User: An arginine on a helix of the DUF4351 domain-containing protein from Castellaniella caeni sits among the heavy-chain loops of a designed antibody Fv. How does the antibody meet this site?

The target sequence is: MMIAEKPGSWAQHWRQEGQIEGRVEGQADLLLRQIQRCFGPISEEIEQRVRTAKTEQLEIWSLNILDAVTLAGVFQDAMGQ

The starting antibody is: VH: EVQLQESGPSLVKPSQTLSLTCSVTGDSVTGNLWSWIRKFPGNKLEYMGYIAIKGIIYYHPSLKSRISITRDTSKNQYYLQLNSVTTEDTATYYCARFEYEYWGQGTSVTVSS VL: DIVLTQSPATLSVTPGDSVSLSCRASQSVSSHLHWYQQKSHESPRLLIKYATTLVSGIPSRFSGSGSGTDFTLSINSVETEDFGMYFCQQDRSNPFTFGGGTKLEIK

Co-folded model of the target and the binder:
């Protein structure tokens, strides 16, 4: 006979959501510090853009910065947008 | 271990050019943002400018007409050049790496005839 | 230019006291405010970055708080090696600027 695991499933879901949100905030903070070291101080518009981006976008931009020669080049997607 | 060391003259005459070198060990001058900061008599600090990883250069507006910051990757050094100095440029000059706890020891420069 | 005003100019305390140093910006710097210590004959030493983040290797008796225009550096139970100058610095916008400093001295 299996014992039902009622409260653990919603608690694990909520804990997982908190870990994902914390990871995204950490990625944004790291990228902003990298941008600052590469290009200097960041405008409020750029800071907001990075802080509101999803993790997939942050991952793209974090790779782009390695090769970018301009700040605009950091924010291009893989299609050259 | 990252280390920075300033070198250059301790005495410069008015109207001459002050040239300082920052020698960097333990990191690359193209791998970070590198700054020049000076401290006047009376404990006033001024951020003079920087050279960033991608080669972006910033100069304090009050110095823009007479300051130059450059780097030499082969020597792992970066430089400050300040033209047309006056006695008001008398200060201790520091090189520093941005955001981290790495400063040179500082070099005292007196501008006097 | 963003002016950073530090107060008090001098703070005289006995070792073991807890103190707070103020830095006020003439306009918002968000959290782009950093704290340095400078002792006689030494280079500045970064204590706190981005208003609240303790730098690795700095004793935990140091802490920073605030955002926007009002910032505080706190030292819990001052030790004899803590005496010296303290500066705040903003890098939110060019030109980057420093405060005028607070001298922490033994009473």
């Amino acid at each position: 006979m299996m014992i039902a695991e009622k409260p653990g499933s919603w608690a694990q879901h909520w804990r997982q959501e908190g870990q994902i949100e914390g990871r995204v905030e950490g990625q944004a903070d790291l990228l902003l510090r990298q941008i600052q070291r590469c290009f200097g101080p960041i405008s409020e518009e750029i800071e907001q853009r990075v802080r509101t981006a999803k993790t997939e976008q942050l991952e793209i931009w974090s790779l782009n910065i390695l090769d970018a020669v301009t700040l605009a080049g950091v924010f291009q997607d893989a299609m050259g947008q | 271990e990252v280390q920075l060391q300033e070198s250059g003259p301790s005495l410069v005459k008015p109207s001459q050019t002050l040239s300082l070198t920052c020698s960097v060990t333990g990191d690359s001058v193209t791998g970070n943002l590198w700054s020049w900061i000076r401290k006047f008599p009376g404990n006033k600090l001024e951020y003079m400018g920087y050279i960033a990883i991608k080669g972006i250069i910033y100069y304090h507006p009050s110095l823009k007409s007479r300051i130059s910051i450059t780097r030499d990757t082969s020597k792992n050094q970066y430089y400050l050049q300040l033209n047309s100095v006056t006695t008001e440029d008398t200060a201790t000059y520091y090189c520093a790496r941005f955001e981290y706890e790495y400063w040179g020891q500082g070099t005292s420069v007196t501008v006097s005839s | 230019d963003i002016v950073l005003t530090q107060s008090p100019a001098t703070l005289s305390v006995t070792p073991g006291d807890s103190v707070s140093l103020s830095c006020r910006a003439s306009q918002s710097v968000s959290s782009h405010l950093h704290w340095y210590q400078q002792k006689s004959h030494e280079s500045p030493r970064l204590l706190i970055k981005y208003a609240t983040t303790l730098v690795s290797g700095i004793p935990s008796r140091f802490s920073g708080s605030g955002s926007g225009t009002d910032f505080t550096l706190s030292i819990n139970s001052v030790e004899t090696e803590d005496f010296g100058m303290y500066f705040c610095q903003q890098d939110r916008s060019n030109p980057f600027t420093f405060g005028g400093g607070t001298k922490l001295e033994i009473k």

Expert: All structures and binding changes here are computed predictions, not lab measurements. Numbering runs sequentially along each chain; H: and L: mark the antibody's heavy and light chains, and target residues have no prefix.

That arginine, Arg37, lies against H:Leu33, H:Ile53 and H:Phe98. Its helix also presents Arg33, Gln36, Cys38 and Phe39, then gives way to a loop containing Gly40 and Pro41. The light chain reaches Pro41, along with Glu44 and Glu47 on the next helix. This design is the first reference, and each round's swaps are made on the best design so far.

User: What does H:K54R/H:F98T do?

Expert: The pair is predicted to diminish binding. In CDR-H2, arginine reproduces the lysine's contacts, including hydrogen bonds to the backbone of Ile65, Leu66 and Ala68. In CDR-H3, H:Phe98 rests against Gln36 and Arg37, whereas threonine only grazes Arg37. Losing the ring is the likelier cost, though neither swap is tested alone.

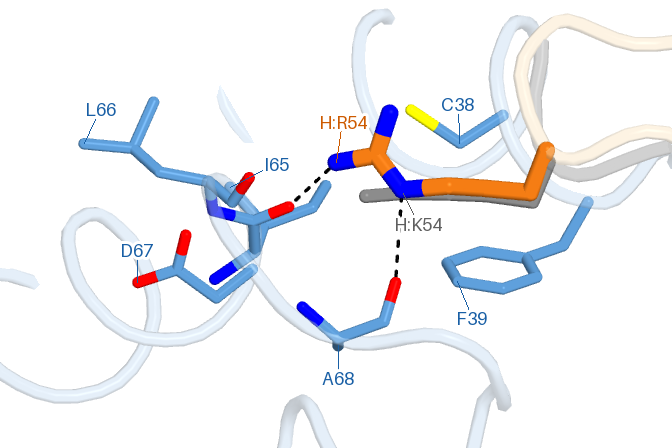
H:K54R beside target Cys38, Phe39 and Ile65 to Ala68, with the old side chain gray, the new one orange and target residues blue. Here and below, any dashes link polar atoms that lie close in one sampled model; the text goes by what most predictions agree on, which may be fewer bonds.

User: And L:N94D?

Expert: Predicted binding is reduced. L:Asn94 in CDR-L3 leans on Pro41, while aspartate finds no lasting contact. The two are similar in size, which suggests that a charge is poorly suited beside the nonpolar proline ring.

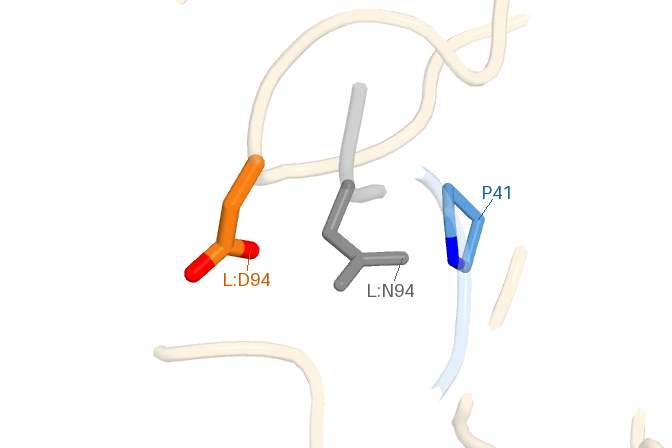
L:N94D next to target Pro41.

User: How does H:Y50I fare?

Expert: It is predicted to bind worse. This CDR-H2 tyrosine covers Gly40 and Pro41, which the shorter isoleucine apparently cannot reach. H:Tyr58 picks up contacts with Phe39 and Gly40, but H:Lys54 loses its hydrogen bonds to Ile65 and Leu66.

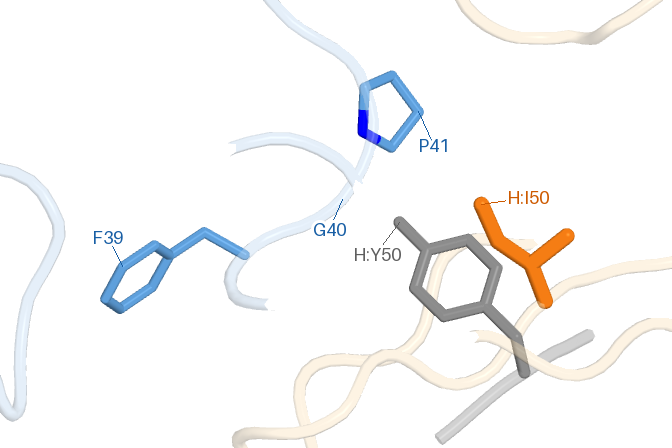
H:Y50I with target Phe39, Gly40 and Pro41.

User: What about L:Y50E, on the light chain?

Expert: Predicted affinity rises, and this becomes the reference. The CDR-L2 tyrosine lies against Arg33, while glutamate has no stable partner. H:Asn32 now touches Arg37, but it also does so in the unsuccessful first two rounds. Longer-range attraction to Arg33 is possible, but the contacts do not explain the gain.

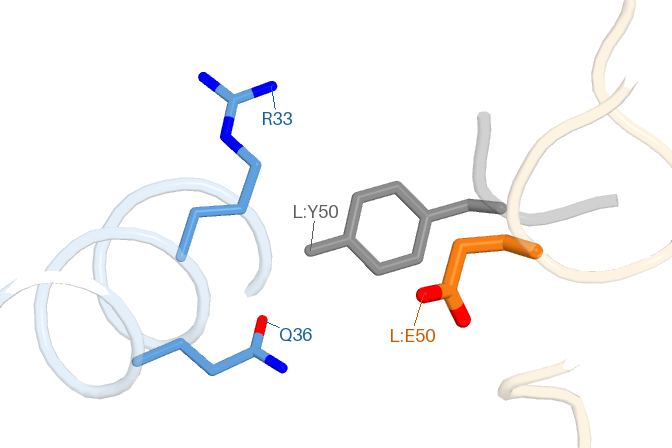
L:Y50E near target Arg33 and Gln36.

User: What happens with L:S93D?

Expert: The variant is expected to be a weaker binder. The CDR-L3 serine just brushes Pro41, and aspartate makes no consistent contact. So small a loss explains little, although it echoes the result for aspartate at neighbouring L:Asn94.

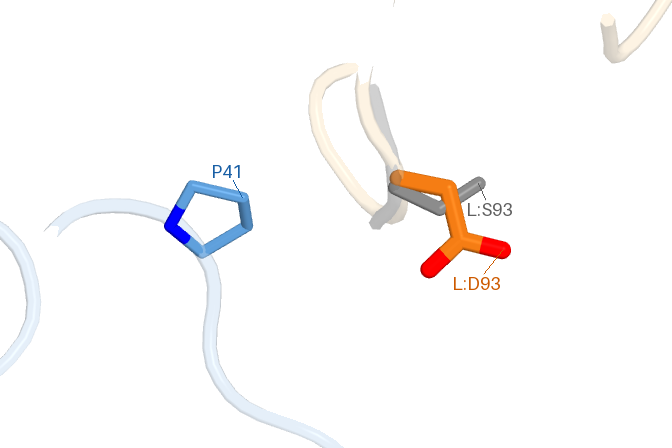
L:S93D beside target Pro41.

User: And H:I56F/L:H32F?

Expert: Predicted affinity falls sharply. Phenylalanine keeps H:Ile56's contact with Phe39. In CDR-L1, however, L:His32's hydrogen bond to Glu47 disappears, and the new ring lies against Arg33. L:Glu50 gains a salt bridge to Arg33, while H:Asn32 leaves Arg37. Removing a polar partner from Glu47 may be costly, but added bulk in CDR-H2 could also contribute.

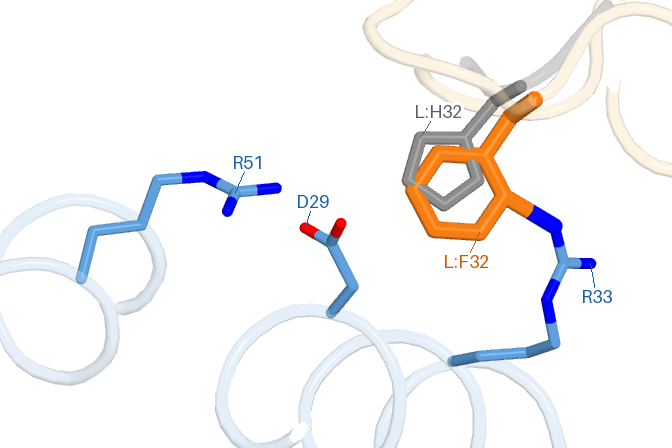
L:H32F with target Asp29, Arg33 and Arg51, the old binder overlaid on the new pose.

User: What comes of H:E99N?

Expert: This swap is predicted to diminish binding. In the reference, H:Glu99 of CDR-H3 touches Arg33 and forms a salt bridge with Arg37. The shorter, neutral asparagine holds neither, suggesting that charge and reach matter between these arginines.

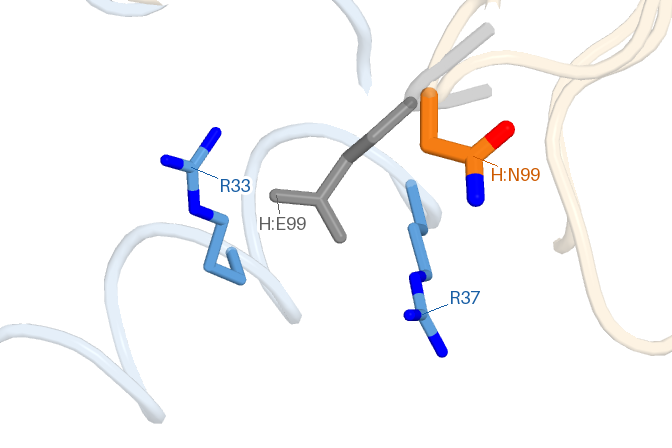
H:E99N with target Arg33 and Arg37.

User: How about H:Y50K/H:I56M?

Expert: It is predicted to bind far worse. The original residues cover Phe39, Gly40 and Pro41, but the variant cannot be placed reliably on the target, so its contacts are unknown. Two flexible side chains, one charged, may fit this nonpolar stretch poorly.

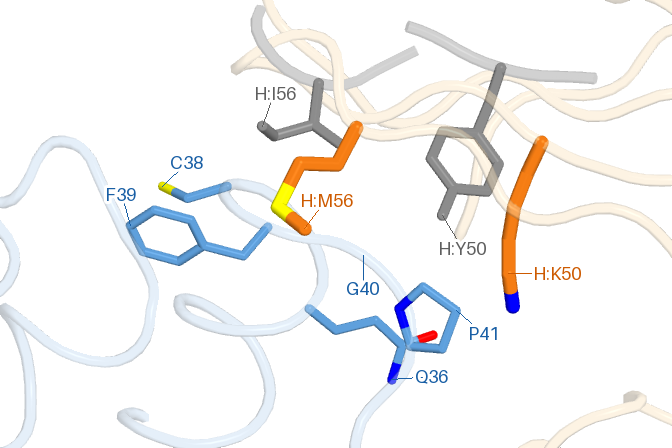
H:Y50K/H:I56M near target Gln36 and Cys38 to Pro41.

User: What does H:F98D/L:S93P give?

Expert: Predicted binding is greatly reduced. Aspartate hydrogen-bonds to Gln36 but gives up the phenylalanine's packing against Arg37. Proline loses the serine's faint contact with Pro41, and adjacent L:Arg92 comes off Glu44. Either the missing ring or a constrained CDR-L3 could be responsible.

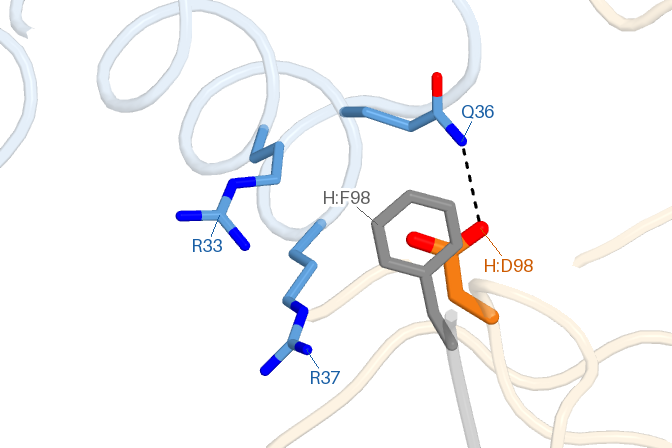
H:F98D among target Arg33, Gln36 and Arg37.

User: And H:N32D/H:A52V?

Expert: Together they are predicted to boost binding, and both enter the reference. In CDR-H1, aspartate keeps the asparagine's contact with Arg37 and adds a salt bridge. In CDR-H2, valine settles against Cys38 and Phe39, which alanine hardly reaches. Charge pairing and fuller nonpolar packing plausibly outweigh the loss of L:Arg92's salt bridge to Glu47, though each swap's share is unknown.

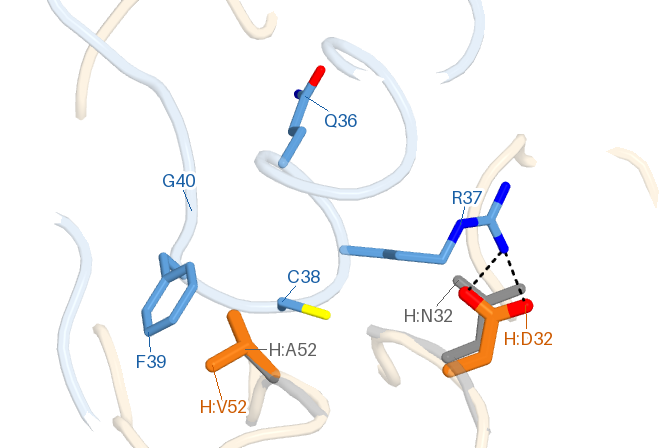
H:N32D/H:A52V along target Gln36 to Gly40.

User: What about H:L33M/L:E50Y?

Expert: This is expected to be a stronger binder, and it becomes the reference. Where leucine in CDR-H1 contacts Arg37, the longer methionine spans Gln36 too. The restored L:Tyr50 lies on Arg33 again, and L:Arg92 regains its salt bridge. Since L:Y50E alone is favorable earlier, methionine may be the helpful change, but the background differs and no variant isolates it.

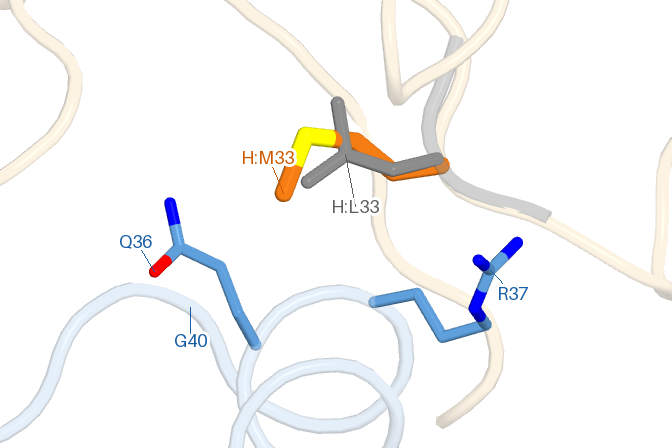
H:L33M with target Gln36, Arg37 and Gly40.

User: How does H:I53T/H:K54M turn out?

Expert: Predicted affinity falls steeply. Both CDR-H2 positions keep their backbone hydrogen bonds to Arg37 and Cys38. Threonine adds a hydrogen bond to Arg37's backbone, but packing against that residue is lost here and at H:Met33. Methionine reaches Val69, yet cannot donate lysine's hydrogen bonds to Ile65, Leu66 and Ala68. Exposed carbonyls at a helix end suit a positive group, so that loss probably contributes.

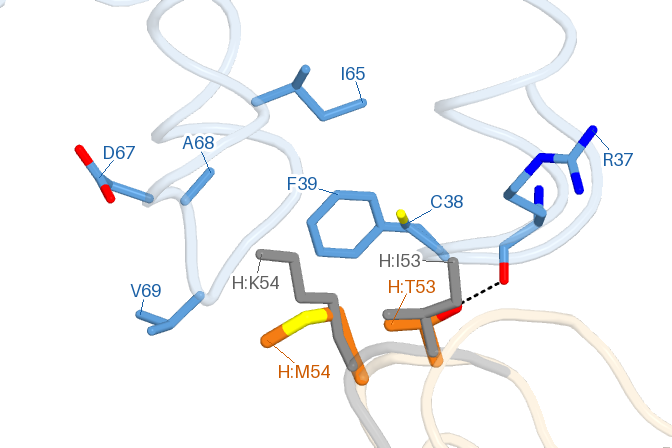
H:I53T/H:K54M with target Arg37 to Phe39, Ile65 and Asp67 to Val69.

User: And H:Y50L?

Expert: The design is predicted to bind worse. In this reference the tyrosine only skims Gly40 and Pro41, and leucine makes no persistent contact. H:Tyr58 engages Phe39, but H:Asp32 and H:Met33 lose packing against Arg37, and H:Lys54 loses its bond to Leu66. As with H:Y50I, the changes spread, suggesting that the ring helps position its neighbours.

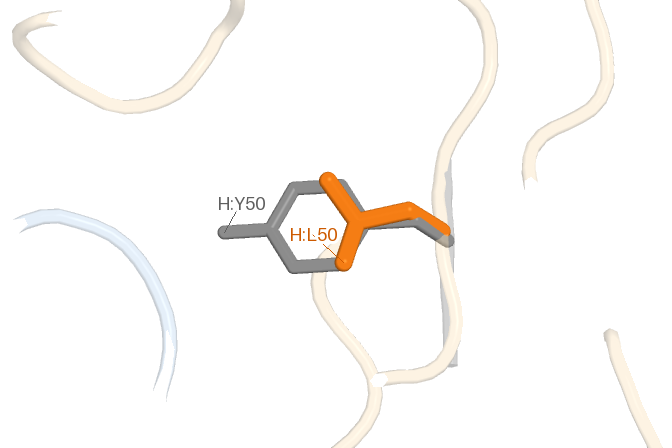
H:Y50L with the old binder overlaid on the new pose and no target residue near enough to draw.

User: What follows from L:Y50L/L:F96N?

Expert: Predicted binding is reduced. Leucine still touches Arg33, but asparagine in CDR-L3 loses L:Phe96's contact with Pro41. H:Tyr58 gains contact with Gly40 and Pro41, while H:Lys54 lets go of Ile65 and Leu66. Aromatic rings pack well against proline, so L:F96N is the likelier cause.

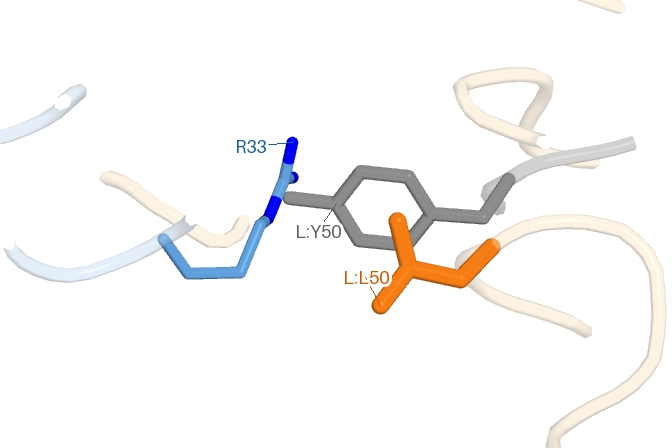
L:Y50L beside target Arg33.

User: How about H:D32S/L:N94V?

Expert: It is expected to be a much weaker binder. Valine preserves the contact with Pro41, but serine loses both the packing and the salt bridge with Arg37. Contacts with Gln36 also thin out. This fits a useful role for the aspartate, without clearing valine.

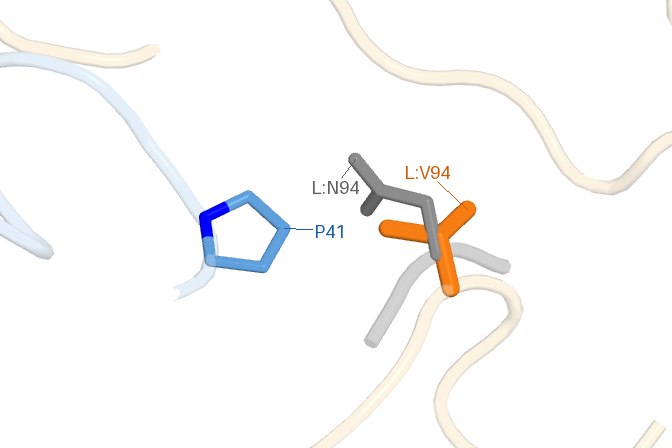
L:N94V next to target Pro41.

User: And H:I56V/H:E99P?

Expert: These swaps are predicted to diminish binding greatly. The smaller valine no longer reaches Phe39, and proline removes the salt bridges that H:Glu99 now makes with both Arg33 and Arg37. Proline may also distort CDR-H3, and these effects cannot be separated.

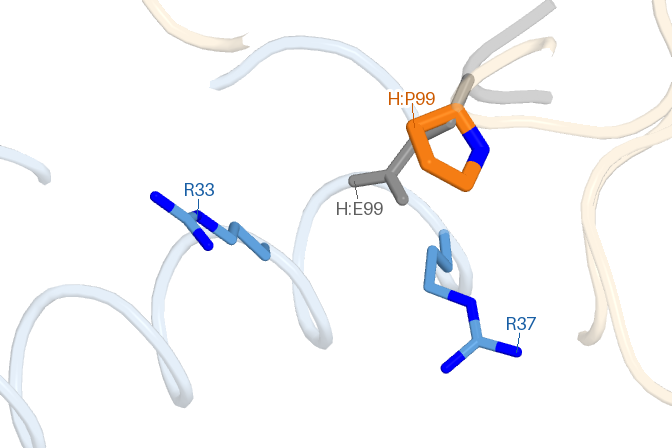
H:E99P with target Arg33 and Arg37.

User: Which design comes out best overall?

Expert: The reference from the H:L33M/L:E50Y round, which is predicted to bind far better than the start and has a confidently modelled interface. With L:Tyr50 restored, its net change is H:N32D/H:L33M/H:A52V.

Its sequence is: VH: EVQLQESGPSLVKPSQTLSLTCSVTGDSVTGDMWSWIRKFPGNKLEYMGYIVIKGIIYYHPSLKSRISITRDTSKNQYYLQLNSVTTEDTATYYCARFEYEYWGQGTSVTVSS VL: DIVLTQSPATLSVTPGDSVSLSCRASQSVSSHLHWYQQKSHESPRLLIKYATTLVSGIPSRFSGSGSGTDFTLSINSVETEDFGMYFCQQDRSNPFTFGGGTKLEIK

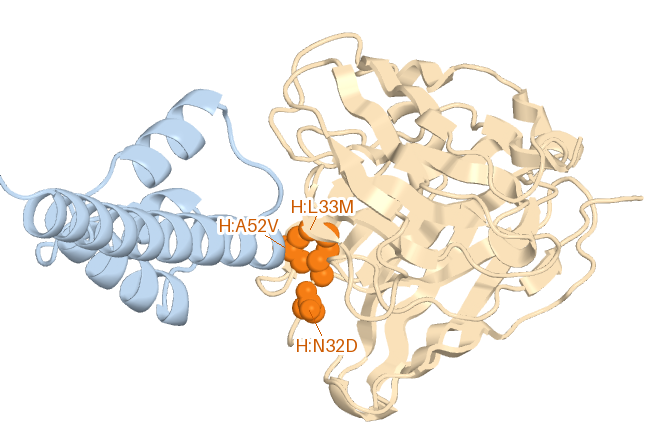
The whole final complex, with the target pale blue, the binder pale orange and side chains that differ from the start as orange spheres.

User: What does this target want from a binder?

Expert: The predictions favor surrounding Arg37 with both charge and packing: acids at H:Asp32 and H:Glu99, the latter also pairing with Arg33, and substantial nonpolar side chains at H:Met33, H:Ile53 and H:Phe98. Around Cys38 and Phe39 they favor branched H:Val52 and H:Ile56, with a positive hydrogen-bond donor, H:Lys54, facing the backbone of Ile65, Leu66 and Ala68. Near Pro41 they favor aromatic H:Tyr50 and L:Phe96, and at Glu47 the polar L:His32. Several of these preferences rest on paired swaps and remain tentative.

The predictions argue against aspartate in CDR-L3 beside Pro41, replacing the rings at H:Tyr50, H:Phe98 or L:Phe96, and neutralizing H:Lys54 or the acids that meet Arg37.